Designing a nanobody against the thiosulfate sulfurtransferase GlpE

The target was the bacterial thiosulfate sulfurtransferase GlpE: MDQYSCISTAQALELLKKDATVADIRDQQSFVAGHMPHAVNVNNDNLHQFMQDADMDKPLLVCCYHGISSQSAAQFLVQQGFDEVYSVNGGFEAWRVDFPDQCEK

The starting binder was a nanobody of 118 residues: EVQLVESGGGLVQPGRSLTLSCAASGFIVVIHPTGWYRQAPGKQRELVAAISYDGTNYADSVKGRFTISRDNAKNSIYLQMNSLRPEDTALYYCARLKTGDDPRPPVWGQGTQVTVSS

Structure prediction before any mutation:
Amino acid sequence: MDQYSCISTAQALELLKKDATVADIRDQQSFVAGHMPHAVNVNNDNLHQFMQDADMDKPLLVCCYHGISSQSAAQFLVQQGFDEVYSVNGGFEAWRVDFPDQCEK
Amino acid sequence: EVQLVESGGGLVQPGRSLTLSCAASGFIVVIHPTGWYRQAPGKQRELVAAISYDGTNYADSVKGRFTISRDNAKNSIYLQMNSLRPEDTALYYCARLKTGDDPRPPVWGQGTQVTVSS
């Protein structure tokens, strides 16, 4: 399907166990303060390189602050050729509450 | 860092057209809402046009005359201004807008002057 899905933080955790790619679209300062495991901080400077480097057949999780901007980003990435894209409901703010031991710096 | 650089302003006669450009860096314009504001001397800065992933919004005073657009490849937004009037004279700013998601304040460019006079 050429559409993304919205998923819970619990569903995102399960996909991480299956080696999903994580794109974090927050500002660098927020990213450095904490992010999901193995996340790449994606911005306009590295977006092209991110898409070149990514395995477009792997599940892609998109994380923002509260799960709103990640929906727009997820739709954009589907249009760029990613087969399986998910927006994480509640964003990193929900993730850090639900899984405080699953945050990287 | 977030930077916005406006260009395309100038002196034009009433009824003519002008296109403003805004080159953005430090954020992705297709994802983050951006827009154009203007400030005339002695007046408050006002929204002219905004563009988000799923739509556009215009001030009543410019509807039908101005069009906002974006070019994702150039990470840029544009304001096409047609049928310009003297009251459109202002300093025009490009901005990354504050959203309910991103907690950071809006970021402004330096502005580009548009002067409409006969």

The site on GlpE combined loop residues (I25, D27, V42 to N44, C64 to G67) with helical ones (L47, I68, S69, S72, A73, Q75, F76, Q79). The nanobody's CDR1 lay against target N43, N44, L47, A73 and F76, and its CDR2 met S72 and Q75. Its CDR3 covered target D27 and the stretch from C64 to S69.

Residues are numbered sequentially along each chain, not by an antibody scheme. All the structures and binding effects described here were computed, and none was measured.

1. The first mutant changed I to V at position 31, in CDR1, and predicted binding was weaker than at the start. Binder I31 had rested against target A73, while the mutant could not be placed reliably. Valine is one carbon shorter, so nonpolar reach may have mattered here.

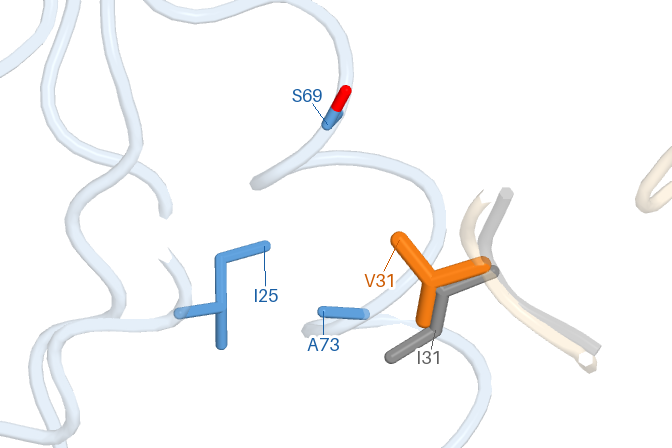
I to V at position 31, with the old side chain gray, the new one orange, and target I25, S69 and A73 blue. Here and below, any dashes link polar atoms that lie close in one sampled model; some don't hold up in repeat predictions, and the text doesn't count them.

2. Next came D to A at position 101 and R to H at position 104, both in CDR3. Predicted binding weakened. Binder D101 had contacted target C64, Y65, I68 and S69, hydrogen bonding to S69 and the H66 backbone, and binder R104 had lain against target D27. No dependable pose emerged. Lost polar contacts were a plausible cause, but neither edit was tested alone.

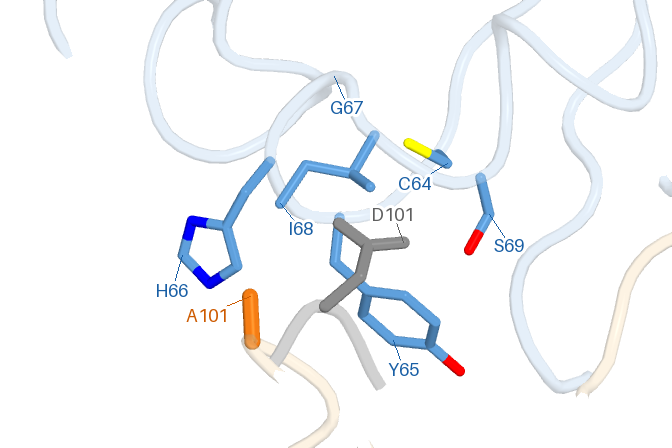
D to A at position 101, laid onto the earlier pose, with target C64 to S69.

3. Changing G to N at position 100 left predicted binding about the same. The glycine had no lasting contact, and the asparagine only grazed target H66 and I68. Binder D101 gained a hydrogen bond to the target's I68 backbone, without evident benefit. The starting design was kept.

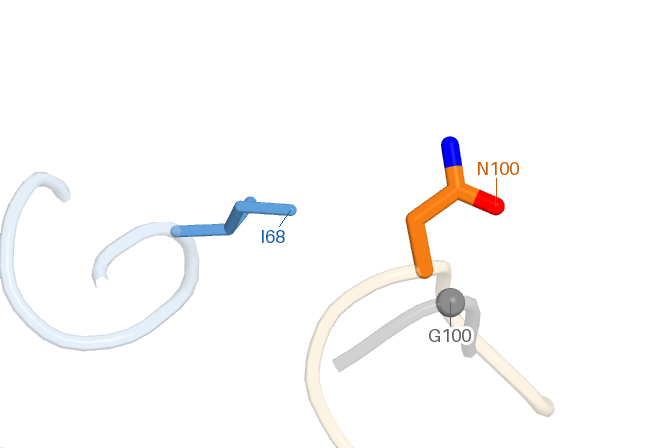
G to N at position 100, beside target I68.

4. With G to N at position 26 and Y to W at position 53, predicted binding was weaker. The backbone of binder G26 had hydrogen bonded to target N44, and binder Y53 had met target S72 and Q75. The mutant's placement was uncertain. Either the loss of glycine's flexibility or the bulk of tryptophan could have been responsible.

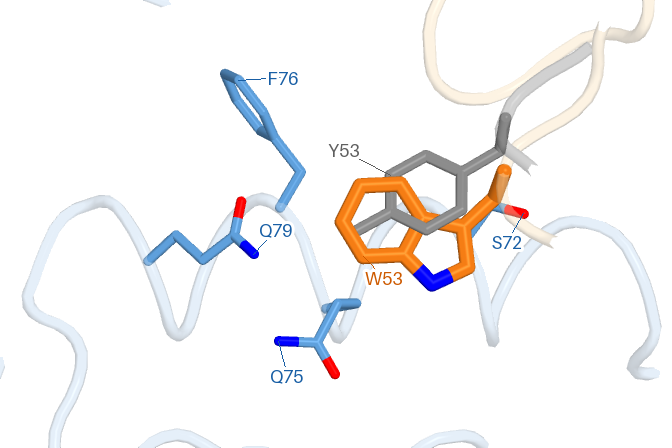
Y to W at position 53, with target S72, Q75, F76 and Q79.

5. The edit H to F at position 32, in CDR1, made predicted binding stronger. Histidine had only brushed target I25, whereas phenylalanine settled against I25 and S69. Binder D101 also gained a hydrogen bond to the target's I68 backbone. The larger, nonpolar ring probably suited the hydrocarbon side chain of I25. This became the best design so far.

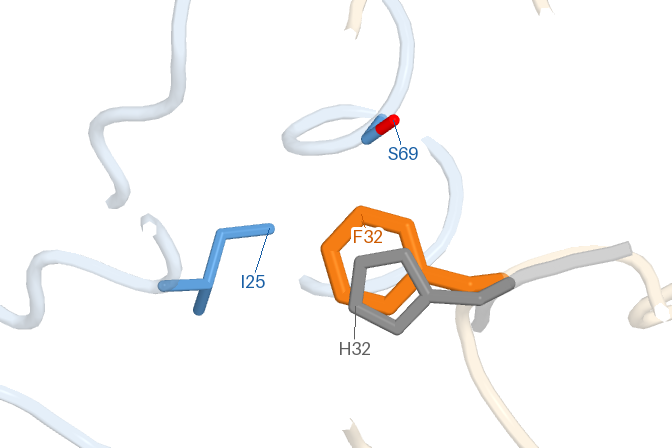
H to F at position 32, with target I25 and S69.

6. On that background, I to T at position 28 gave much weaker predicted binding. Binder I28 had nestled against target V42, N43, N44 and L47, and the mutant had no reliable pose. Threonine is smaller and carries a hydroxyl, so it probably covered the nonpolar V42 and L47 poorly.

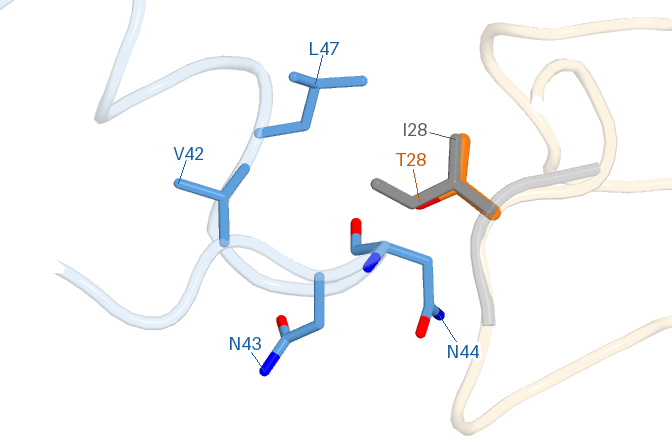
I to T at position 28, laid onto the earlier pose, with target V42, N43, N44 and L47.

7. After D to Y at position 102, in CDR3, predicted binding was far weaker. Binder D102 had leaned on target Y65, but the mutant could not be positioned with confidence. A large neutral ring may not have fitted where a short acid had been.

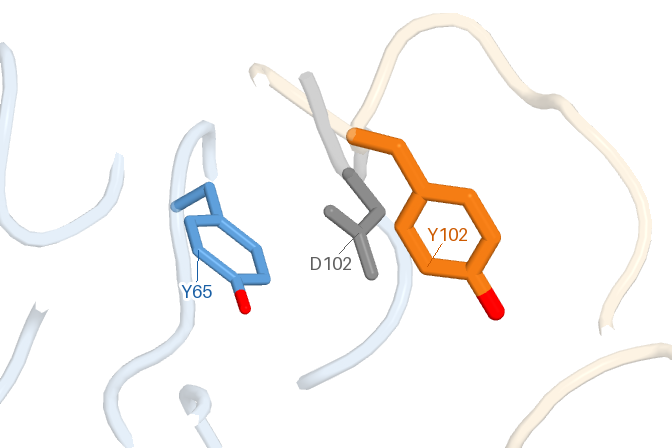
D to Y at position 102, beside target Y65.

8. Changing Y to F at position 53, in CDR2, strengthened predicted binding. In the best design so far, the tyrosine had touched target S72, Q75 and F76 and hydrogen bonded to Q79. Phenylalanine kept the ring contacts and gave up that bond. Perhaps the hydroxyl had cost more to pull out of water than its bond repaid. Binder F53 was carried forward with F32.

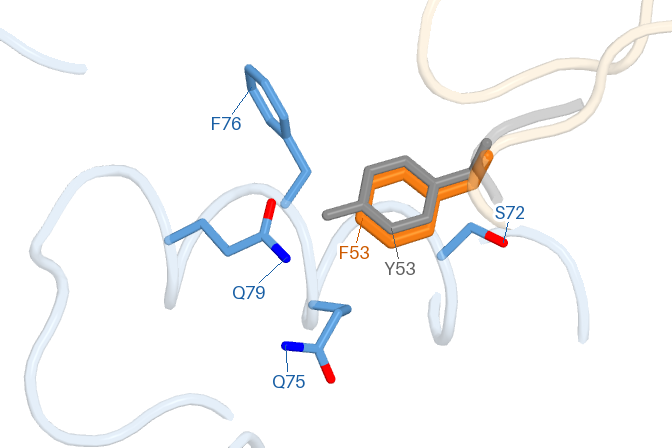
Y to F at position 53, with target S72, Q75, F76 and Q79.

9. The edit D to Y at position 102 was repeated on this new design, and predicted binding was again much weaker. Tyrosine contacted target Y65, as aspartate had. However, binder R104 lost its contact with target D27 and its hydrogen bond to Y65, bonding to target S30 instead. The harm may therefore have spread along the loop.

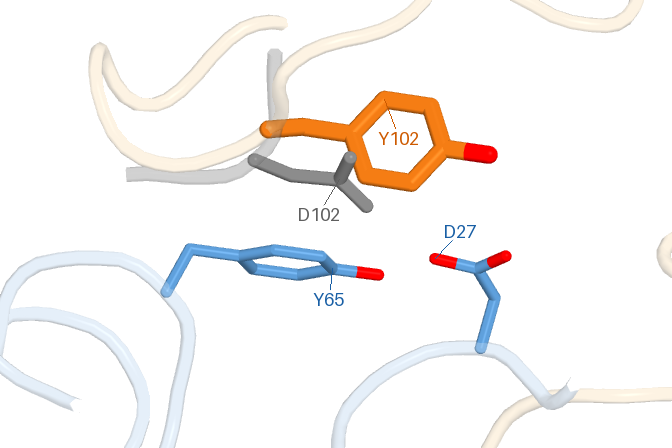
D to Y at position 102, with target D27 and Y65.

10. The next mutant paired I to F at position 31 with F to I at position 32. Predicted binding was stronger. Where binder I31 had met only target A73, F31 reached I25, L47, A73 and F76, a hydrophobic patch well suited to an aromatic ring. Binder I32 merely skimmed target S69, and binder D101 lost its packing against S69 and its bond to the I68 backbone. Wider nonpolar coverage probably outweighed those losses, although the gain belonged to the pair of edits. The best design so far now carried F31, I32 and F53.

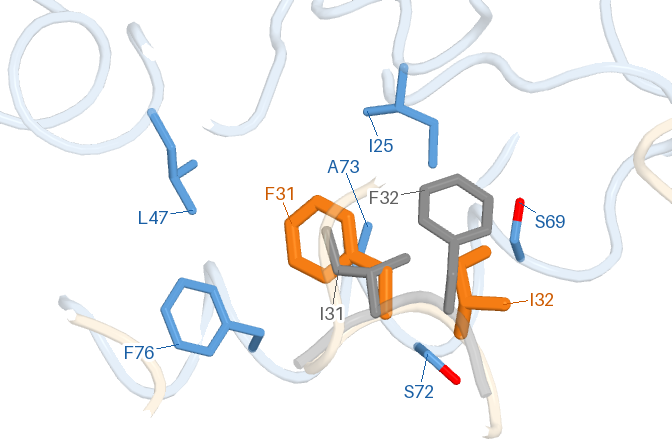
I to F at position 31 and F to I at position 32, with target I25, L47, S69, S72, A73 and F76.

11. Combining F to V at position 31 with I to F at position 32 weakened predicted binding. Binder F32 regained target I25 and S69, and binder D101 recovered its bond to the I68 backbone. Binder V31, though, reached only target S69 and A73. A ring at position 32 apparently could not replace one that extended to target L47 and F76.

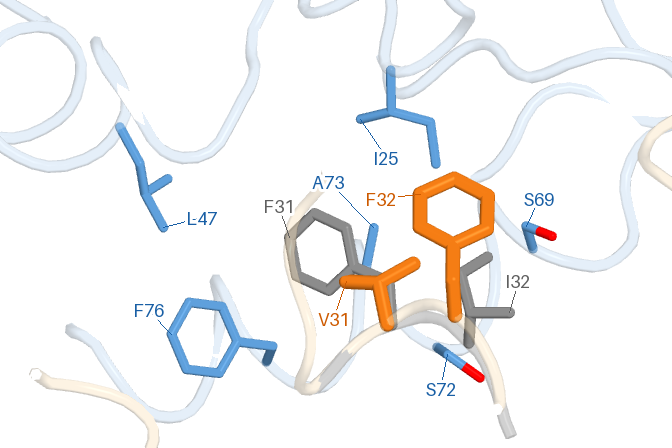
F to V at position 31 and I to F at position 32, with target I25, L47, S69, S72, A73 and F76.

12. When D to Y at position 102 was made on the design carrying F31, predicted binding came out far weaker. Contact with target Y65 persisted, but binder R104 again parted from target D27. That recurring loss suggested that tyrosine disturbed the arrangement of CDR3.

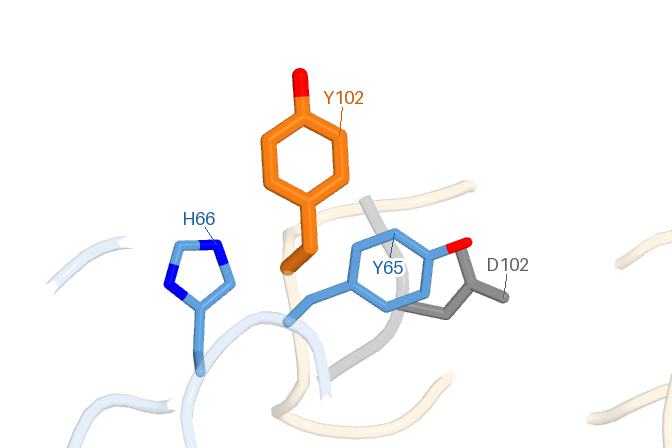
D to Y at position 102, with the old binder laid onto the new pose, beside target Y65 and H66.

13. Together, D to I at position 101 and D to L at position 102 made predicted binding much weaker. Binder D101 had hydrogen bonded to target S69 and to the backbone at H66 and S69, while binder D102 had rested on target Y65. No trustworthy pose was found. Hydrocarbon side chains cannot accept hydrogen bonds, which offered a likely reason, though the effects of the edits could not be separated.

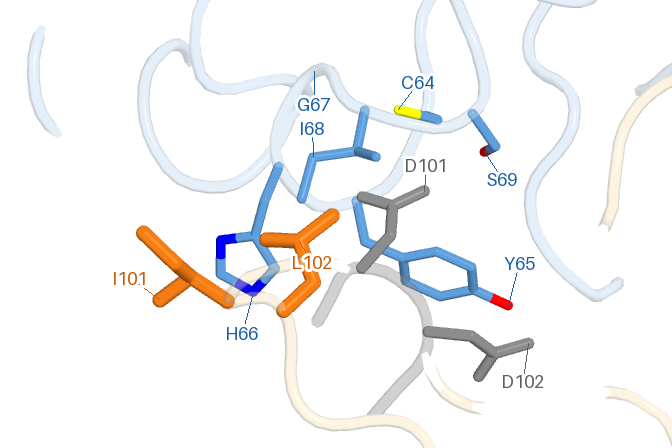
D to I at position 101 and D to L at position 102, laid onto the earlier pose, with target C64 to S69.

14. Another mutant joined F to V at position 31 with D to Y at position 102, and its predicted binding was far weaker. Binder F31 had covered the hydrophobic patch and D102 had touched target Y65. The new pose was too uncertain to show what replaced those contacts, and both edits may have contributed.

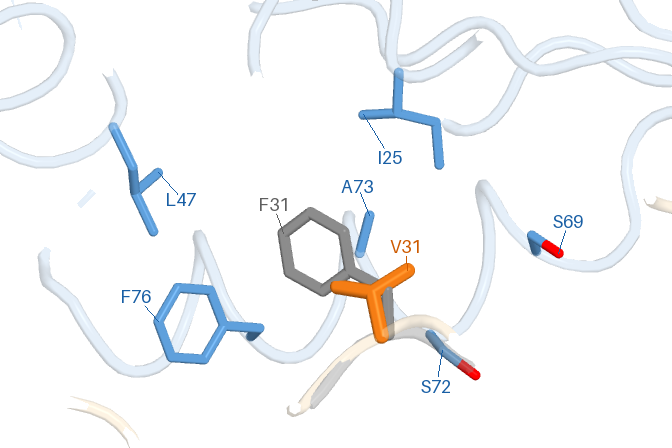
F to V at position 31, with target I25, L47, S69, S72, A73 and F76.

15. Made alone, F to V at position 31 left predicted binding much weaker. Valine kept target A73 and picked up S69, but lost I25, L47 and F76. Binder D101 shifted a backbone hydrogen bond from target S69 to I68 and packed against S69 again. This mutant isolated position 31, and it supported the idea that the ring's reach across the patch mattered.

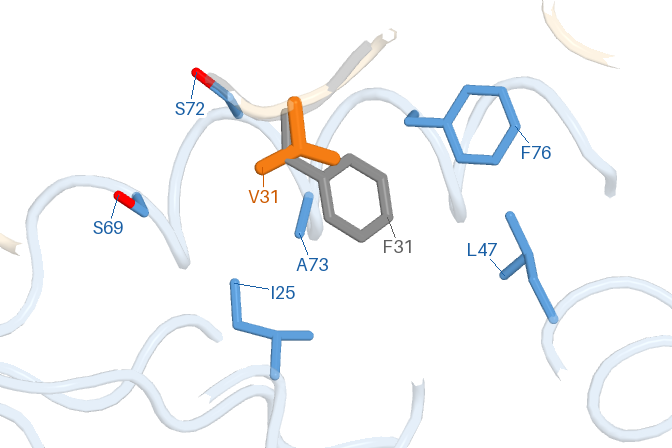
F to V at position 31, among target I25, L47, S69, S72, A73 and F76.

16. With D to E at position 102, predicted binding was far weaker. Glutamate still touched target Y65, and binder D101 rearranged as in the previous mutant. The charge was unchanged and the side chain only one carbon longer. Taken with the tyrosine mutants, this suggested a need for aspartate's compact shape, though the contacts did not explain the size of the loss.

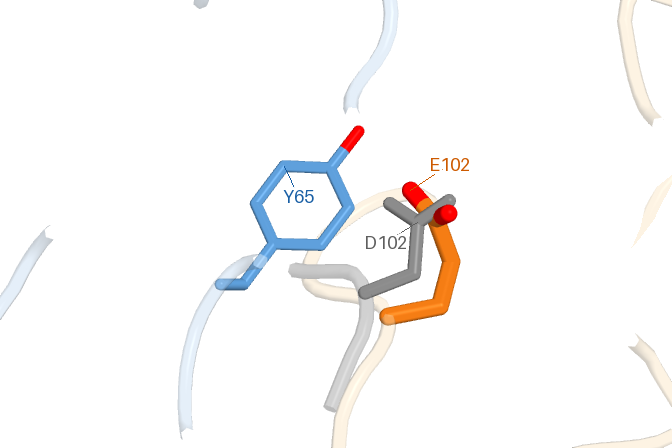
D to E at position 102, beside target Y65.

17. Pairing F to V at position 31 with L to I at position 97 gave weaker predicted binding. Binder V31 touched only target A73, binder I28 lost target N44, and binder D101 traded its bond to the S69 backbone for one to I68. Neither residue at position 97 had lasting contact with the target. The loss was milder than with valine alone, for reasons the contacts did not reveal.

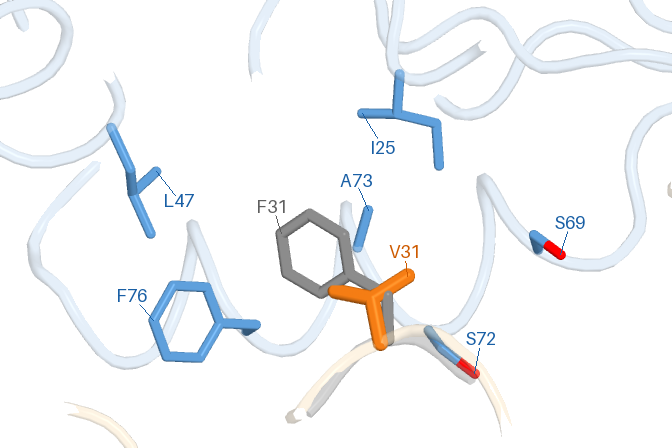
F to V at position 31, near target I25, L47, S69, S72, A73 and F76.

The best design overall was mutant 10, which differed from the start by I to F at position 31, H to I at position 32 and Y to F at position 53. Its predicted binding was far stronger than the starting design's, and its interface was modelled with moderate confidence.

Its sequence was: EVQLVESGGGLVQPGRSLTLSCAASGFIVVFIPTGWYRQAPGKQRELVAAISFDGTNYADSVKGRFTISRDNAKNSIYLQMNSLRPEDTALYYCARLKTGDDPRPPVWGQGTQVTVSS

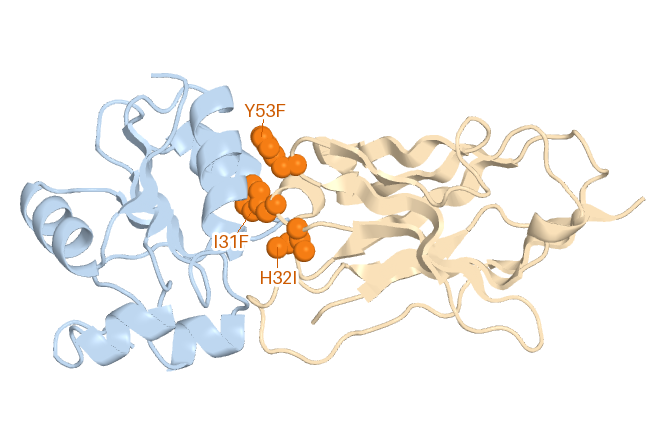
The whole final complex, with the target pale blue, the binder pale orange, and side chains that differ from the start as orange spheres.

So what did GlpE want from a binder? In CDR1 and CDR2, the predictions favored nonpolar side chains: isoleucine at position 28 against target V42 and L47, phenylalanine at 31 across target I25, L47, A73 and F76, and phenylalanine at 53 along the helix from S72 to Q79. At position 32, phenylalanine was preferred to histidine, but isoleucine served alongside F31. The best design also kept the backbone bond from binder G26 to target N44, and binder V30 against target F76.

In CDR3, the predictions favored keeping the original polar arrangement. Binder D101 hydrogen bonded to target H66 and S69, D102 and P103 rested on target Y65, and R104 formed a salt bridge with target D27, although positions 101 and 104 were never edited alone and 103 was never edited. The predictions argued against threonine at 28, valine at 31, tyrosine or even glutamate at 102, and replacing both aspartates with hydrophobic residues.